Biochemist: The target is dihydrofolate reductase from Sordariomyceta.

Target sequence: MGPSPLELTLVVAATARDMGIGAAGGLPWTGLRKEMAYFARVTKRGEGNAVIMGRRTWDSIPVKFRPLRGRLNVVISRSFAAGVAKEPEGGPEMGPVEASSLEAALDYLRGQPGSSRVFVIGGAQIYAAALNLAEARRVLLTRVTTDFDCDTHFPVVLGGTEGRETGWQRRSREEHSRWIGEEVPEGPQTESGTEYEFQMWERVD

Starting minibinder: MKKLKEYAELIVKMYDLEKSGSSDEEAEEFYEKNKDLIDDFYKLNPKEIEYLVELVEELAKDDNEEILDFLAYMFINQ

Modelled complex:
């Protein structure tokens, strides 16, 4: 049995206004507890899922919380040795798998057994690199409709009629729920004065 | 530090509201009451986070791994 074709699913929260994902080195909003729980459940559901992140995102996670439990953590940095991605001693669950590039990370993941899902969780440079690959098939978007001033943005516009023009199509709530394995809350959510909606977008090519 | 104990209690309650399926009204009242503390969460330094984890572990008992995973997400996407 060979490995399944690898697909990347990007997980991101971004403003509806301009796809903003960050401000001053952090998130523009606070207190989105349903969104935090959604991230945890979706990325962990099943067995052997992987999360891919850049070095800055990895470094932002306090040491006690990393590697993120129940998931294979792959960290990308140009500072890591070129070539084959490096597993930590004791196996991949003991720490990050280090890769010098997204492609090296994908080569490593293609060699892993099972039907695991692969999520890209940021930051902006890693999102951009992933979106240039045919393997990037899906975005799980938390679309924040409250306005926030952002200095960091997701590189593709998802939303309204403009989504079709960028090669992405919004899936129905039923399709979204089926893919993640749980019922997606219907319609806009409001937490802490911030309004948002859970969406799933898939590449149309 | 008394403020960190408040943060730990807040985290446990936020997790409990999500897990138990509390009414939207109950959740909104809780969040509005605690908005300032929630907004300050993201400013904690590494030593404060370490102590916070200890307090959360004490309060959470059986659910500490799930609550700590929930807490870890708050620091992603920097």
């Amino acid at each position: 049995m060979g490995p399944s074709p690898l697909e990347l699913t990007l997980v991101v929260a971004a403003t509806a206004r301009d796809m903003g994902i960050g401000a001053a080195g952090g998130l523009p909003w606070t207190g989105l507890r349903k969104e935090m729980a959604y991230f945890a459940r979706v990325t962990k559901r099943g067995e052997g899922n992987a999360v891919i992140m850049g070095r800055r995102t990895w470094d932002s996670i306090p040491v006690k919380f990393r590697p993120l439990r129940g998931r294979l953590n792959v960290v990308i940095s140009r500072s890591f040795a070129a070539g084959v991605a490096k597993e930590p001693e004791g196996g991949p669950e003991m720490g990050p798998v280090e890769a010098s590039s997204l492609e090296a990370a994908l080569d490593y993941l293609r060699g892993q057994p099972g039907s695991s899902r692969v999520f890209v969780i940021g930051g902006a440079q890693i999102y951009a690199a992933a979106l240039n690959l045919a393997e990037a098939r899906r975005v799980l978007l938390t679309r924040v409709t409250t306005d926030f001033d952002c200095d960091t943005h997701f590189p593709v516009v998802l939303g309204g009629t403009e989504g079709r023009e960028t090669g992405w199509q919004r899936r129905s709530r039923e399709e979204h729920s089926r893919w993640i394995g749980e019922e997606v809350p219907e319609g806009p959510q409001t937490e802490s004065g911030t309004e948002y909606e859970f969406q799933m977008w898939e590449r149309v090519d | 530090m008394k403020k960190l104990k408040e943060y730990a209690e807040l985290i446990v309650k936020m997790y409990d509201l999500e897990k138990s399926g509390s009414s939207d009204e109950e959740a909104e009242e809780f969040y509005e009451k605690n908005k300032d503390l929630i907004d300050d969460f993201y400013k904690l330094n590494p030593k404060e986070i370490e102590y916070l984890v200890e307090l959360v572990e004490e309060l959470a008992k059986d659910d500490n791994e799930e609550i700590l995973d929930f807490l870890a997400y708050m620091f992603i996407n920097q």

Structural biologist: None of these binders has been made or assayed, so every structure and binding effect is a prediction.

Biochemist: The first candidate is Y73H, in the binder's fourth helix. What does the tyrosine touch?

Structural biologist: That is unclear, since the starting complex cannot be modelled reliably. The candidate is predicted to bind more tightly and becomes the reference. H73 rests against target F39 and A40 and hydrogen-bonds to R71, suggesting that a smaller polar ring helps the helix settle.

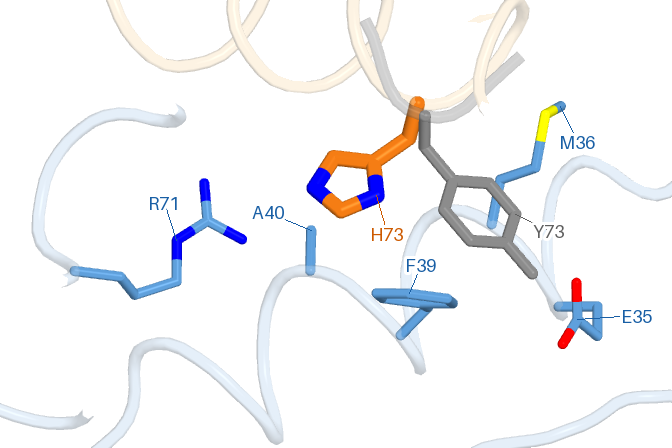
Y73H near target F39, A40 and R71, with the old side chain gray, the new one orange and target residues blue. In every panel, a dashed line is a polar contact in that particular model; a bond that most other predictions lack is treated as absent in the text.

Biochemist: What about Y31Q, in the second helix, where tyrosine lies against target S192?

Structural biologist: Predicted affinity is about the same, so we keep tyrosine. Glutamine only grazes target G31, R33, E191 and S192; the ring's contact seems dispensable.

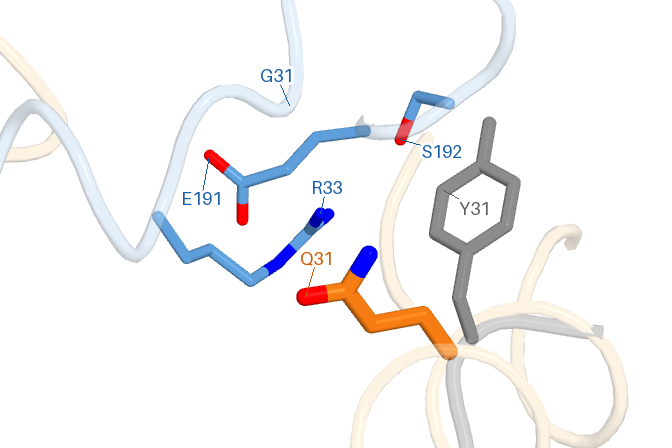
Y31Q near target G31, R33, E191 and S192, with the old binder overlaid on the new pose.

Biochemist: In the first helix, L17 just brushes target R33. How does L17F fare?

Structural biologist: It ranks level with the reference, which stays. Phenylalanine makes fuller contact with R33, apparently to little benefit.

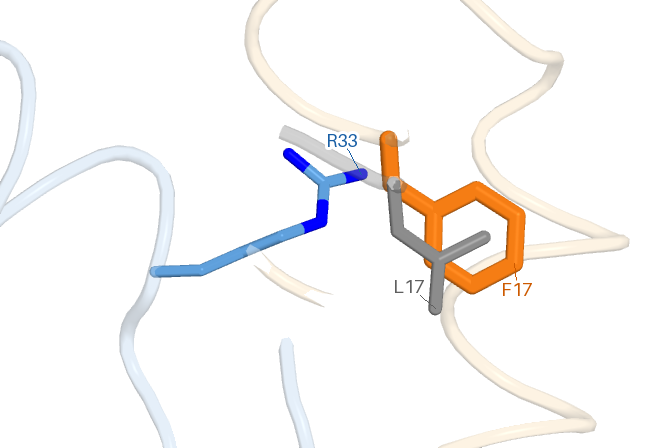
L17F beside target R33.

Biochemist: And D63H/E65N? Binder D63 has no stable partner, and E65 grazes target R69.

Structural biologist: No real change in affinity is expected, so neither is kept. The new residues remain just as peripheral, which probably explains it, though binder N77 gains contact with target G26.

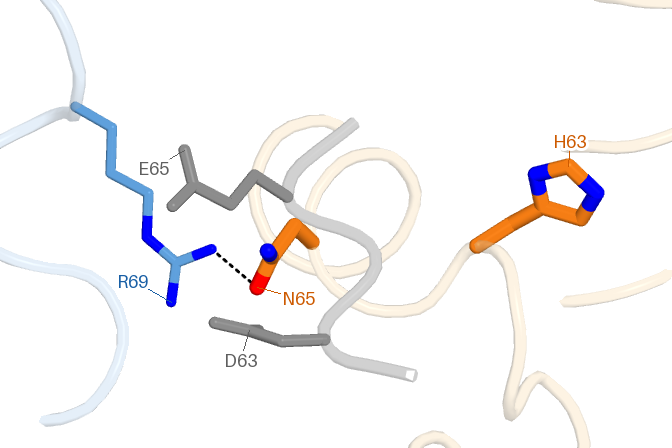
D63H/E65N near target R69.

Biochemist: F70D puts a charge in place of a ring lying on target R33 and M36. What happens?

Structural biologist: It ranks about the same, and phenylalanine stays. Aspartate forms a salt bridge with target K44, which may offset the lost packing.

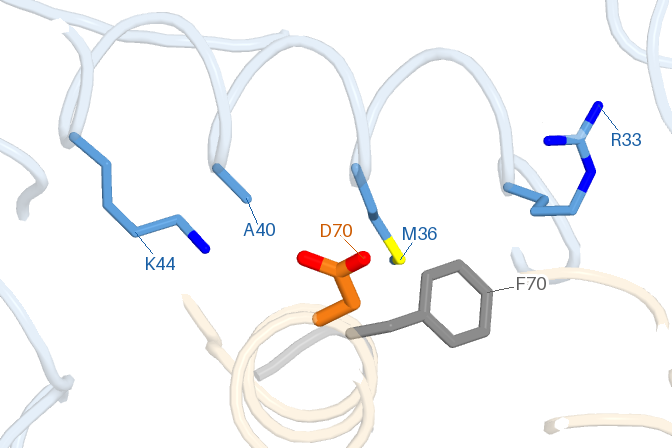
F70D among target R33, M36, A40 and K44.

Biochemist: Binder D24 has a salt bridge with target K34. What does D24N do?

Structural biologist: Predicted binding is essentially unchanged, and the reference stands. Asparagine still hydrogen-bonds to K34, so a neutral polar partner may suffice.

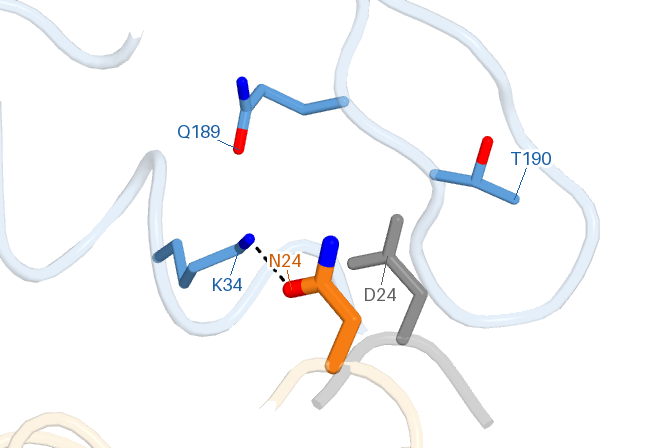
D24N near target K34, Q189 and T190.

Biochemist: Next is A72L, enlarging a fourth-helix residue that touches target F65.

Structural biologist: That is expected to reduce affinity, so alanine stays. The complex no longer has a reliable pose; my inference is that leucine lacks room here.

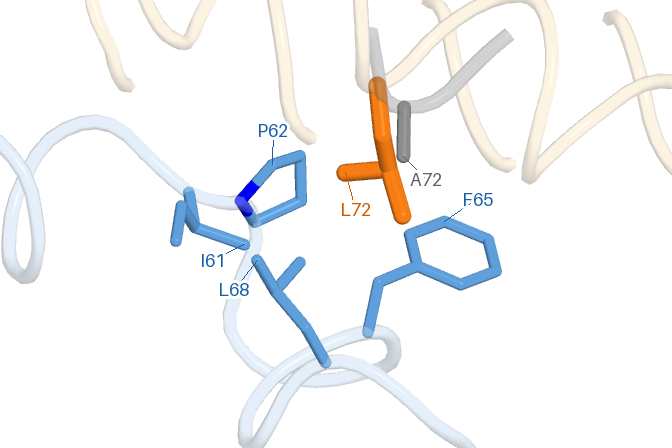
A72L near target I61, P62, F65 and L68.

Biochemist: What of I49G/E65D/L71V? I49 sits on target P62, E65 skims R69, and L71 meets target F65.

Structural biologist: The candidate ranks alongside the reference and is set aside. Glycine scarcely reaches target P62 and F65, valine keeps its F65 contact, and aspartate forms a salt bridge with R69. Gains and losses may cancel.

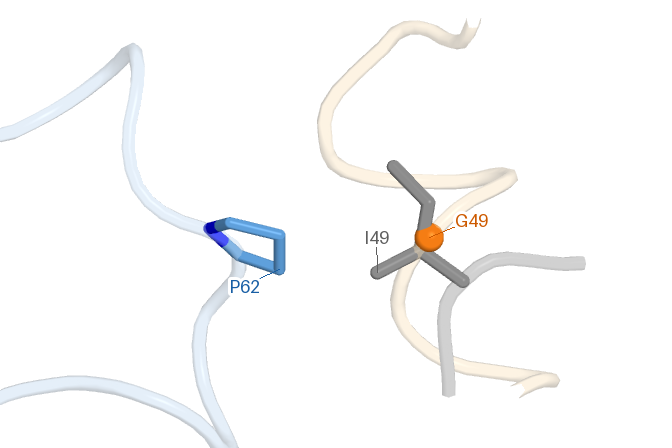
I49G beside target P62.

Biochemist: Consider A72P/F75M. A72 touches target F65, while F75 lies against P62 and F65 and hydrogen-bonds through its backbone to target S60.

Structural biologist: It is predicted to bind far more weakly, with no dependable pose, and is dropped. Proline could disrupt the helix, and methionine removes an aromatic contact, but their effects cannot be separated.

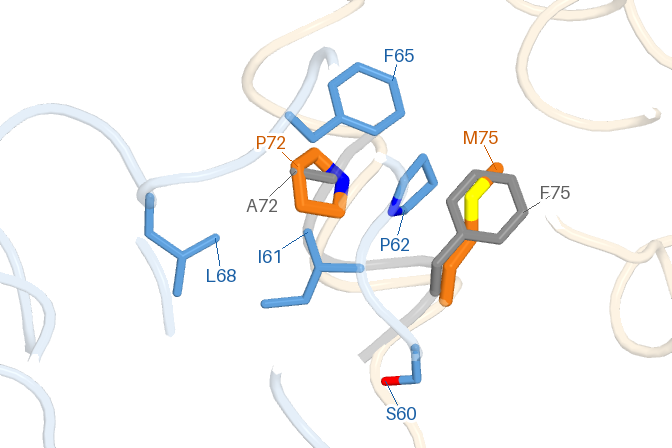
A72P/F75M near target S60, I61, P62, F65 and L68.

Biochemist: S20P changes a binder loop residue with no lasting target contact. What follows?

Structural biologist: Predicted affinity is higher, making this the reference. Proline rests on target R41, and binder E18 trades its salt bridge with R41 for a backbone hydrogen bond. The added packing and a stiffer loop may both help.

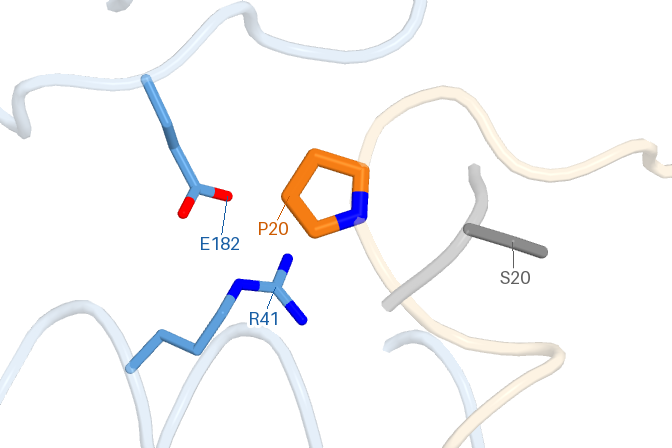
S20P near target R41 and E182, with the old binder overlaid on the new pose.

Biochemist: Now H73R. The histidine contacts target F39 and A40 and hydrogen-bonds to R71.

Structural biologist: This is expected to be a stronger binder, and we carry it forward. Arginine runs along target M36 and F39 and forms a salt bridge with E35. Its long chain and charged tip seem to suit a hydrophobic patch beside an acid. Binder E18 also pairs with target R33.

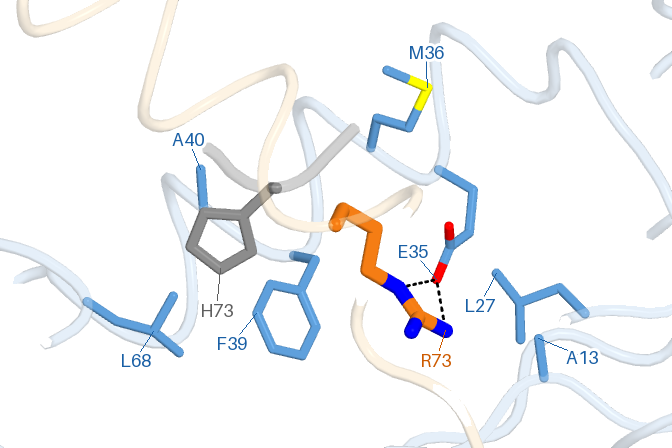
H73R near target E35, M36, F39 and A40.

Biochemist: F70 now lies against target R33, M36 and A37. Does F70Y matter?

Structural biologist: Predicted affinity hardly moves, so it is not adopted. Tyrosine keeps M36 and A37 but loses R33, and its hydroxyl finds no evident partner.

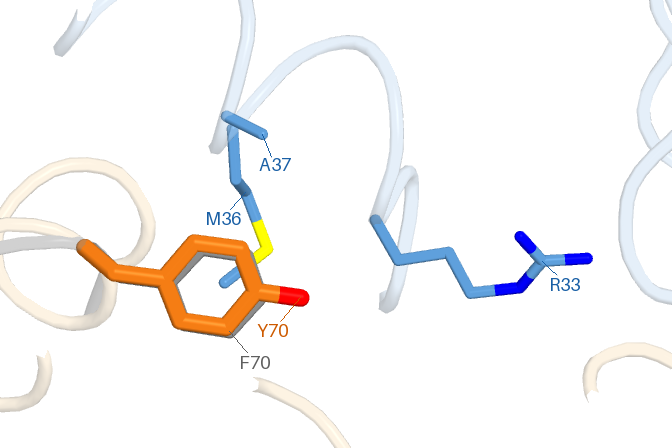
F70Y beside target R33, M36 and A37.

Biochemist: How about I49L/V53A, in the third helix? I49 touches target P62, and V53 touches K64 and F65.

Structural biologist: The pair ranks higher and enters the reference. Leucine only brushes target P62 and F65, while alanine retains valine's partners. Binder E57 gains a salt bridge with target K64, and binder Y42 a hydrogen bond to the target's G31 backbone. The binder may seat better overall, but neither mutation can be credited alone.

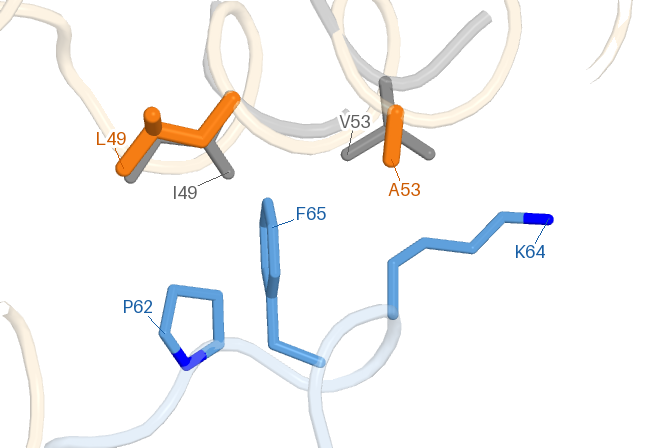
I49L/V53A near target P62, K64 and F65.

Biochemist: Then S22G/D69T/F70Y. Loop residue S22 has no regular partner, D69 forms salt bridges with target K44 and R71, and F70 contacts M36 and A37.

Structural biologist: Together they are expected to enhance affinity, and all are retained. Threonine nestles among target F39, A40, L68 and R71, hydrogen-bonding to R71. Tyrosine covers R33, M36 and A37, while glycine makes no steady contact. Threonine's mix of methyl and hydroxyl plausibly suits this partly hydrophobic spot, and F70Y alone was neutral earlier, but nothing isolates the cause.

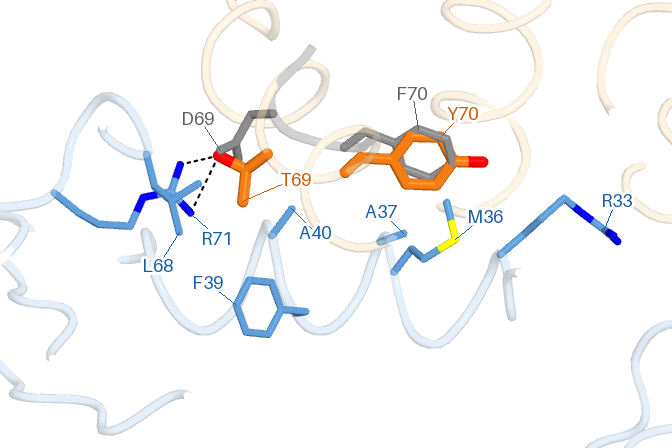
D69T/F70Y near target R33, M36, A37, F39, A40, L68 and R71.

Biochemist: And E57R/E65A/Y70S? E57 now forms a salt bridge with target R69, E65 forms one with K44, and Y70 covers R33, M36 and A37.

Structural biologist: Predicted affinity is lower, so the reference holds. Both salt bridges go. Arginine hydrogen-bonds to the target's K64 backbone but approaches the like-charged R69, alanine still touches K44 and R69, and serine keeps only M36. Poorer charge matching may be responsible, especially as position 70 earlier tolerated losing its ring, though the mutations come as a set.

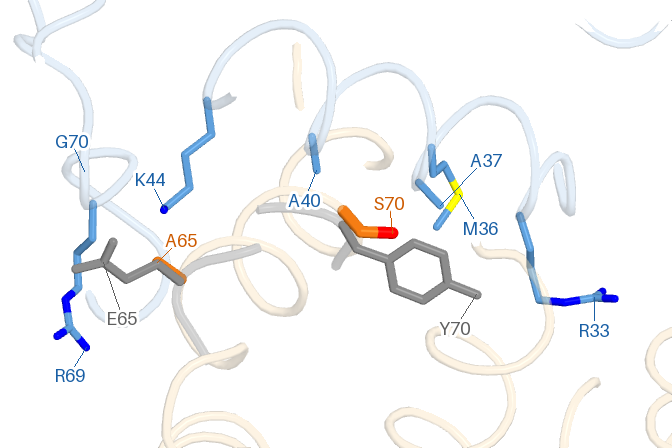
E65A/Y70S near target R33, M36, A37, K44 and R69.

Biochemist: Which design is best overall?

Structural biologist: The one carrying S20P/S22G/I49L/V53A/D69T/F70Y/Y73R. It is predicted to bind far more tightly than the start, with a confidently modelled interface.

Final sequence: MKKLKEYAELIVKMYDLEKPGGSDEEAEEFYEKNKDLIDDFYKLNPKELEYLAELVEELAKDDNEEILTYLARMFINQ

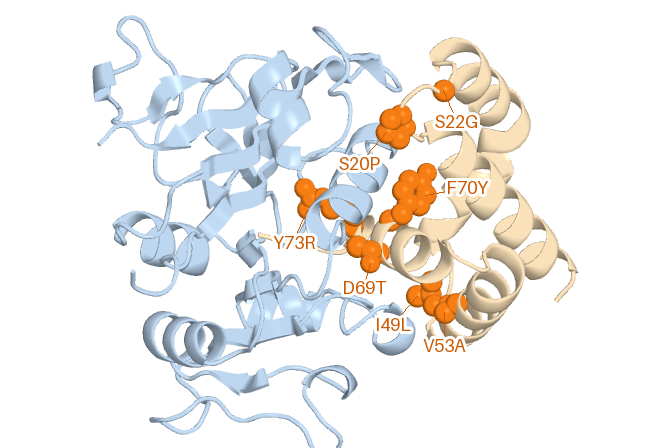
The final complex, with the target pale blue, the binder pale orange and side chains that differ from the start as orange spheres.

Biochemist: So what does this target want from a binder?

Structural biologist: The predictions favor a fourth helix lying across target M36, F39 and F65. Binder position 73 does best with arginine, reaching target E35, and loop position 20 prefers proline to serine, against target R41. Threonine at 69, and leucine at 49 with alanine at 53, are favored as parts of combinations. Position 70 accepts either aromatic tried, or even aspartate.

Around that core, binder acids E18, D24, E28, E57 and E65 meet the target's basic R33, K34, R69 and K44, although not every charge is essential. The binder's tail, I76 to Q78, adds packing and hydrogen bonds around target T57, S60 and Y127, but no candidate varies it.

The predictions favor keeping alanine at 72 and, less certainly, phenylalanine at 75. They argue against bulk at 72, probably against proline within that helix, and against removing several acids while placing a positive charge near target R69.